# Nanobody design against a bacterial carboxypeptidase regulatory-like domain-containing protein

Target sequence: MNKLLFAVVFASFLASACSSGGPVNYPVAGEVILDGKPVGNKDDAVIRFETTDNKGNTSESFVVEGKYLVKLTEGNYKVSLTWSKKTGKILKTKIAGPGQESEEIIQMIPVKYGAQSTLKRDISAKNLRHDFDLKSK

Starting nanobody, numbered sequentially along the chain: QVQLQESGGGLVQSGGSLRLSCAASRNISSFYFMGWYRQAPGNQRELVASINFAGSLDYVDSVKGRFTISRDIAENTVYLQMNSLNPEDTAVYYCKGELLEGRDIEDYWGKGTQVTVSS

Folding the sequences together gives this model.
């Protein structure tokens, strides 16, 4: 009797859970400044939030004139940034075919906030604004 | 203290055009989202058109190709150009803005402007 009742309750509960029971995402926003200048211009800068719980969940947003908005569940996150800027210098490479020139792209974000970032933030429903005042030195 | 004020509504014949304006008391480039919603009697308020902080535009399918959202930073105003209007576009149109205030993004609504399309 308990096995049949359990199976029926599971099916009904799962259907209801699929419609309403998922984890809540919160709008997390703020400003990103590098050396006093707003980060990002259209689509050249990204902020990434990766959960620290080894599940590997990553959420990201463009950073546009220092603004970002990303939907996150509550928890602890590692934060990293990129801001890729074209220098105008044309690169000469032996592996490029005819008519294939590339423009130099540099990373404006110091490695300590990018590939080797140690930035962390605790996200909760009570504190959804997280600003980043970054220094190149 | 943020105010949004709609204007430009009215009565128009089917096939006609109107331009709605939403004047903001804050710099519109500060908003994370600005959008037009509409509500016909007996219906829920629905998104019509929007522009976000990254410049991304969105439209409900029923208005694509007929309506255009735009903004004028110098005039601090968001527009909705409505062409090829039909009676099903009859509704109160509301301007919404989403602004980061202190710790949270807050929603601001205008009072609405009536659009009536006669057959």
């Amino acid at each position: 009797m308990n096995k049949l009742l359990f199976a029926v309750v599971f099916a009904s509960f799962l259907a209801s859970a699929c419609s309403s029971g998922g984890p809540v995402n919160y709008p997390v926003a703020g400003e990103v400044i590098l050396d006093g200048k707003p980060v990002g211009n259209k689509d050249d800068a990204v902020i990434r939030f990766e959960t620290t719980d080894n599940k590997g969940n990553t959420s990201e947003s463009f950073v546009v004139e220092g603004k970002y908005l990303v939907k996150l569940t509550e928890g602890n996150y590692k934060v990293s940034l990129t801001w890729s800027k074209k220098t105008g210098k044309i690169l000469k490479t032996k592996i490029a075919g005819p008519g294939q020139e590339s423009e130099e792209i540099i990373q404006m974000i110091p490695v300590k906030y990018g590939a080797q970032s140690t930035l962390k933030r605790d996200i909760s429903a009570k504190n959804l604004r997280h600003d980043f005042d970054l220094k190149s030195k | 203290q943020v105010q949004l004020q709609e204007s430009g509504g009215g009565l128009v014949q089917s096939g006609g055009s109107l331009r709605l304006s939403c004047a903001a008391s804050r710099n519109i480039s500060s908003f994370y989202f600005m959008g037009w919603y509409r509500q016909a009697p007996g219906n829920q308020r629905e998104l019509v058109a929007s522009i976000n902080f990254a410049g991304s535009l969105d439209y409900v399918d029923s208005v694509k190709g007929r309506f255009t959202i735009s903004r004028d930073i110098a005039e601090n105003t968001v527009y909705l150009q409505m062409n090829s209007l039909n009676p099903e576009d009859t509704a109160v149109y509301y301007c919404k803005g989403e602004l980061l205030e202190g710790r949270d993004i807050e929603d601001y609504w205008g009072k609405g402007t009536q659009v009536t399309v006669s057959s």

Every structure here is a computer model, and every binding outcome is a prediction drawn from such models.

## 1. Position 103

What happens with R to Y at position 103, in CDR3, where the arginine lightly brushes the target's N127, L128 and R129?

The candidate is predicted to bind worse than the starting nanobody, which remains the working design. The tyrosine version cannot be placed reliably on the target. A rigid ring may suit this target loop less than a flexible, charged chain, though such faint contacts explain little.

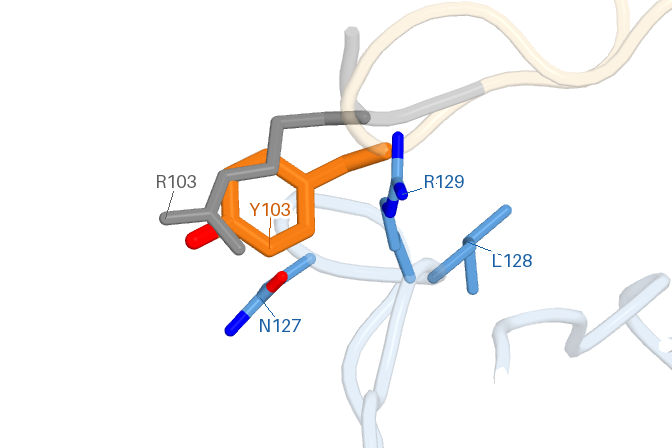
R to Y at position 103 is overlaid on the earlier pose near the target's N127, L128 and R129, with the old side chain gray, the new one orange and target residues blue. In every panel, a dashed line is a polar contact in that particular model; some don't hold up in repeat predictions, and the text doesn't count them.

## 2. Position 54

The nanobody's A54, in CDR2, only grazes the target's V64. How does A to P at position 54 fare?

Predicted binding is far worse, with no dependable binding arrangement, and alanine stays. Proline restricts the backbone and removes its hydrogen-bond donor, which could distort the loop that carries the neighboring F53.

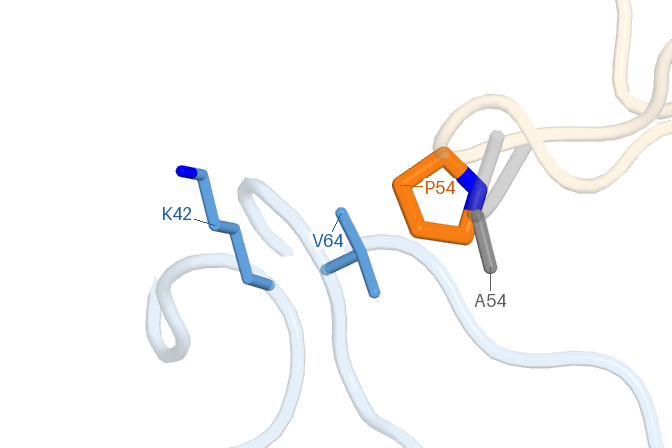
A to P at position 54 is overlaid on the earlier pose beside the target's K42 and V64.

## 3. Position 100

In CDR3, L100 rests against the target's A29 and R129. What follows from L to K at position 100?

This candidate is expected to bind far worse and is dropped. Its placement is uncertain, but lysine would plausibly bring a positive charge close to the target's R129 while giving up leucine's branched, nonpolar surface.

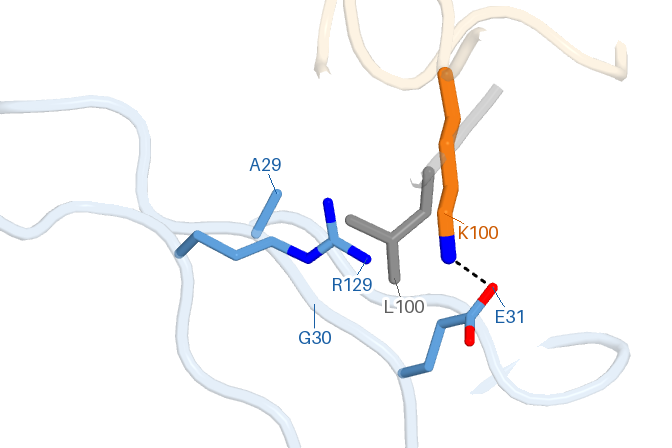
L to K at position 100 is shown with the target's A29, G30, E31 and R129.

## 4. Position 32

The nanobody's Y32, in CDR1, lies against the target's A29, K67 and L69 and hydrogen-bonds to the backbone of G30. What does Y to M at position 32 do?

The prediction is for worse binding, so tyrosine stays. No trustworthy complex emerges. Methionine is hydrophobic, but it lacks the flat ring and hydroxyl that probably let tyrosine pack and hydrogen-bond at once.

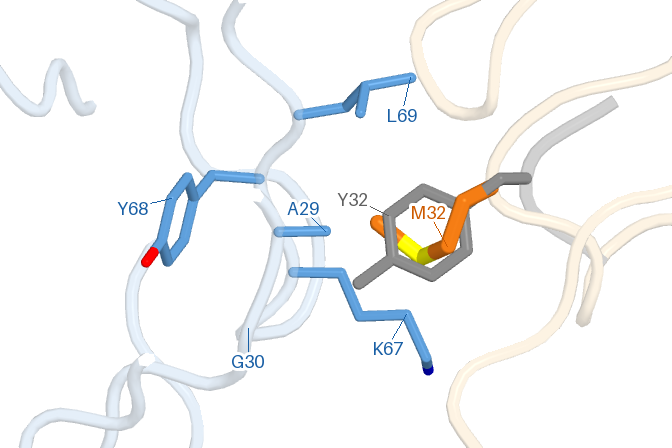
Y to M at position 32 is shown among the target's A29, G30, K67, Y68 and L69.

## 5. Position 32

How about Y to H at position 32, replacing the same tyrosine that meets the target's A29, G30, K67 and L69?

Histidine is predicted to bind far worse and is set aside. Again the model cannot settle on an arrangement. A ring alone seems insufficient: this smaller, more polar one may neither cover the nonpolar surface nor reach the target's G30.

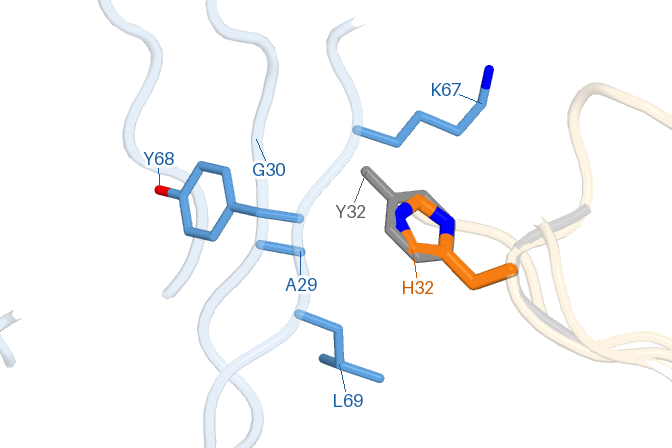
H in place of Y32 is overlaid on the earlier pose near the target's A29, G30, K67, Y68 and L69.

## 6. Position 53

In CDR2, F53 nestles against the target's V64, K67, Y68 and L69. What comes of F to L at position 53?

Binding is computed to be worse, and phenylalanine is retained. The candidate's position on the target is unclear. Leucine is also nonpolar, so the patch likely favors the breadth and shape of the phenyl ring.

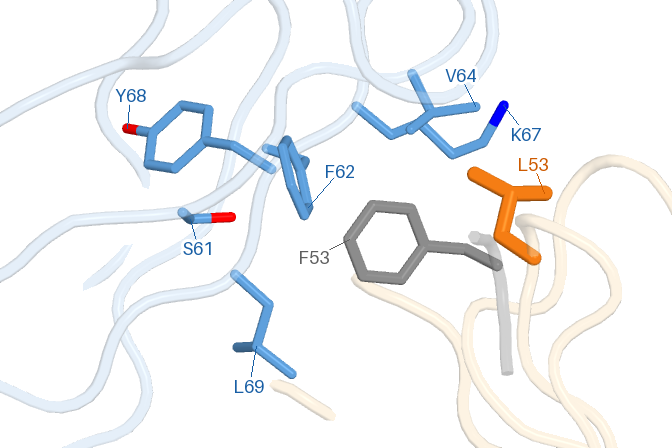
F to L at position 53 is overlaid on the earlier pose by the target's S61, F62, V64, K67, Y68 and L69.

## 7. Position 30

What is the effect of S to Q at position 30, where the CDR1 serine just skims the target's K67?

Predicted binding is about the same, and the working design keeps serine. Glutamine skims that lysine too, suggesting a peripheral position where extra length adds little.

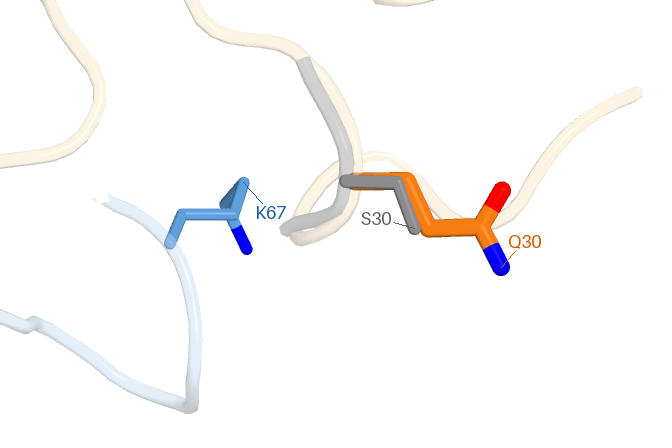
S to Q at position 30 appears beside the target's K67, with the old nanobody overlaid on the new pose.

## 8. Positions 32, 53 and 104

What if Y to R at position 32, F to Y at position 53 and D to F at position 104 come together? The old Y32 and F53 cover the target's patch around K67 and L69, while D104, in CDR3, grazes the target's L128.

The combination is predicted to bind far worse and is discarded. It yields no reliable complex. Losing Y32 is a plausible cause, given the earlier replacements there, but the three effects cannot be separated.

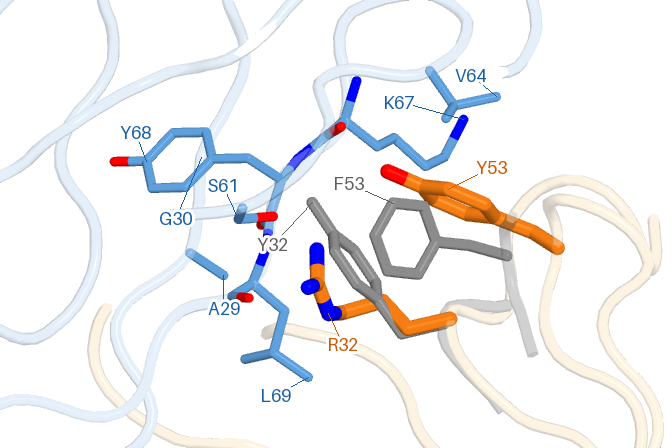
R32 and Y53 are overlaid on the earlier pose near the target's A29, G30, V64, K67, Y68 and L69.

## 9. Position 105

The nanobody's I105, in CDR3, sits against the target's A29. What does I to L at position 105 bring?

The candidate is predicted to bind better and becomes the working design. Leucine leans on the target's L69 instead. Branching farther from the backbone probably helps it reach that nonpolar neighbor.

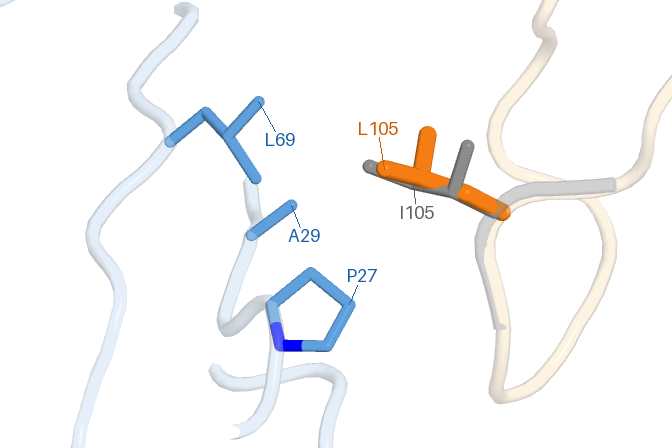
I to L at position 105 is shown with the target's P27, A29 and L69.

## 10. Position 104

In the working design, D104 makes no consistent contact with the target. How does D to G at position 104 turn out?

Predicted binding is better, and glycine is carried forward. It only brushes the target's L128 and R129, but the nanobody shifts. The backbone of its E101 takes over from G102 in hydrogen-bonding to the target's R129. Its R103 gains a backbone-to-backbone hydrogen bond with the target's L128, and its L105 now also meets the target's A29. Glycine's flexibility may let CDR3 settle more closely.

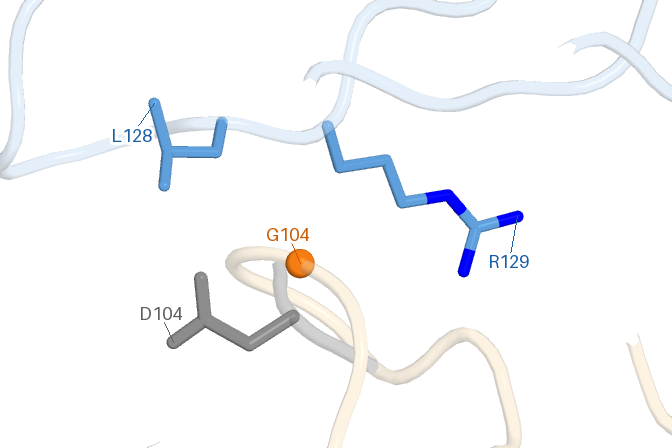
D to G at position 104 is shown near the target's L128 and R129.

## 11. Positions 30, 101 and 102

What results from S to D at position 30, E to G at position 101 and G to P at position 102? The old S30 skims the target's K67, E101 bonds through its backbone to the target's R129, and G102 grazes the target's N127 and R129.

Together they are expected to bind better, and all three enter the working design. The new residues make the same contacts, so these do not explain the gain. Aspartate may complement the target's K67, or glycine and proline may favor a useful turn, but no replacement can be credited alone.

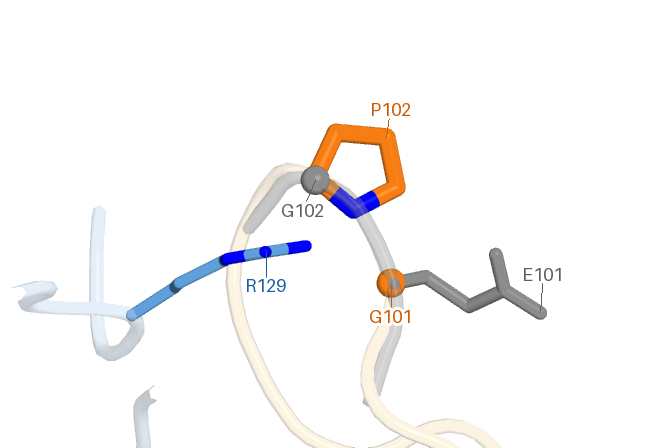
E to G at position 101 and G to P at position 102 are shown beside the target's R129.

## 12. Positions 53, 102 and 103

How do F to P at position 53, P to G at position 102 and R to N at position 103 fare together? F53 covers the target's V64 and K67 through L69, and P102 brushes its N127 and R129. R103 hydrogen-bonds to the target's K126 backbone and pairs backbone to backbone with L128 and R129.

The prediction is far worse binding, so none is kept. P53 merely grazes the target's V64, while G102 keeps the light contacts. N103 preserves the backbone pairing but loses the bond to K126. The nanobody shifts, and its S29 backbone no longer bonds to the target's K67. Lost ring packing probably contributes, though this candidate does not isolate it.

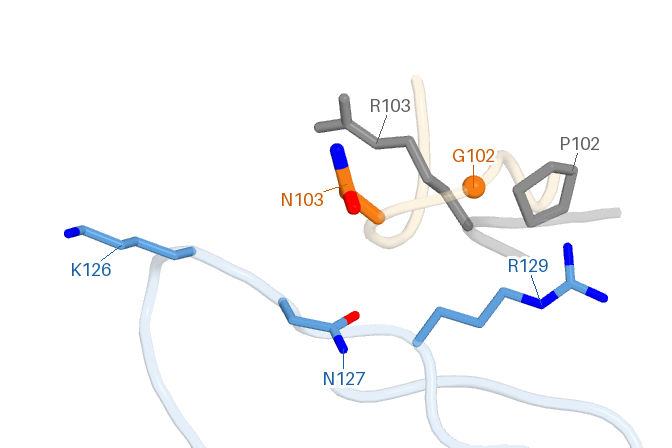
R to N at position 103 and P to G at position 102 are shown with the target's K126, N127 and R129.

## 13. Position 53

What about F to K at position 53, where the ring meets the target's V64, K67, Y68 and L69?

Lysine is predicted to bind far worse, leaving the working design unchanged. It still contacts the target's V64 and K67 and forms a salt bridge with E65, but loses Y68 and L69. The nanobody moves, breaking its S29 bond to the target's K67. The charge pair apparently cannot replace the ring's broad packing.

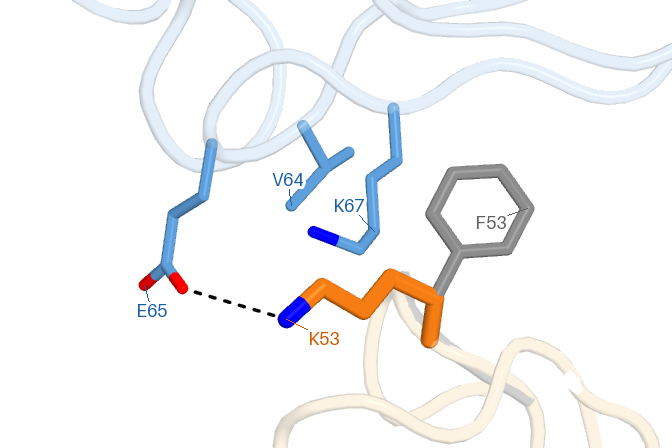
F to K at position 53 appears with the target's V64, E65 and K67, the old nanobody overlaid on the new pose.

## 14. Position 100

The nanobody's L100 now lies against the target's A29, G30 and R129. What happens with L to A at position 100?

Computed binding is far worse, and leucine stays. Alanine loses that packing and the nanobody shifts. The backbones of A100 and P102 gain hydrogen bonds to the target's R129 and L128, respectively, while G101 and R103 lose their backbone bonds to that loop. Leucine's nonpolar bulk likely holds CDR3 in register.

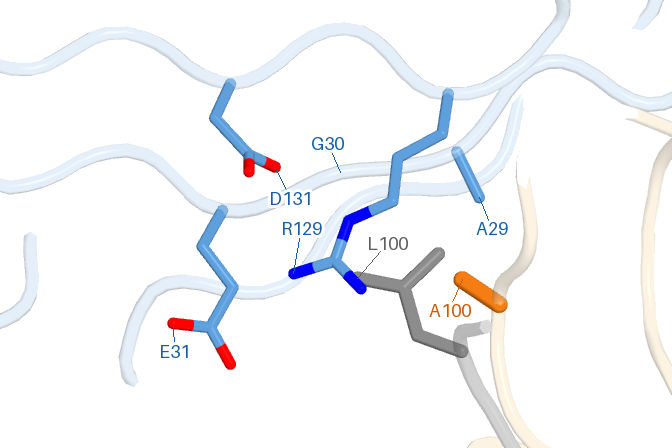
L to A at position 100 is shown among the target's A29, G30, E31, R129 and D131.

## 15. Positions 100, 103 and 105

What follows from L to I at position 100, R to P at position 103 and L to F at position 105? L100 meets the target's A29, G30 and R129, R103 hydrogen-bonds to its K126, L128 and R129, and L105 rests on its A29 and L69.

This candidate is predicted to bind far worse and is not adopted. No dependable arrangement is found. Proline cannot donate a backbone hydrogen bond, and the other side chains change shape, so any of them could contribute.

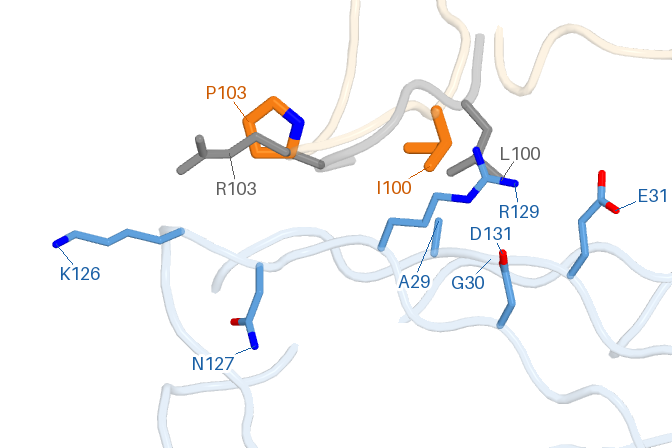
I100 and P103 are shown near the target's A29, G30, E31, K126, N127, R129 and D131.

## What the predictions favor

The best design is candidate 11, carrying D30, G101, P102, G104 and L105. It is confidently modeled and predicted to bind far better than the start.

Final sequence: QVQLQESGGGLVQSGGSLRLSCAASRNISDFYFMGWYRQAPGNQRELVASINFAGSLDYVDSVKGRFTISRDIAENTVYLQMNSLNPEDTAVYYCKGELLGPRGLEDYWGKGTQVTVSS

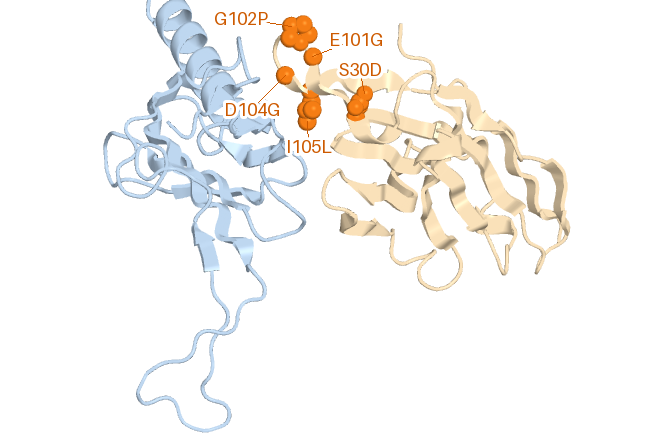
The final complex shows the target in pale blue and the nanobody in pale orange, with side chains that differ from the start as orange spheres.

On the target's strands, the predictions favor fitted aromatic and nonpolar side chains. The nanobody's Y32 supplies a ring against the target's A29, K67 and Y68 and a hydrogen bond to G30. Its F53 spans the target's V64 and K67 through L69. Leucines suit positions 100 and 105, flanking the target's A29.

Along the target's K126 to R129 loop, the models favor hydrogen bonds from the nanobody's G101 and R103, helped by a flexible glycine at 104. Position 30 appears tolerant of polar residues.

The predictions argue against smaller or positively charged replacements at nanobody positions 32, 53 and 100, proline at 54 and tyrosine at 103. A new salt bridge or hydrogen bond is unlikely to pay if it costs the central packing.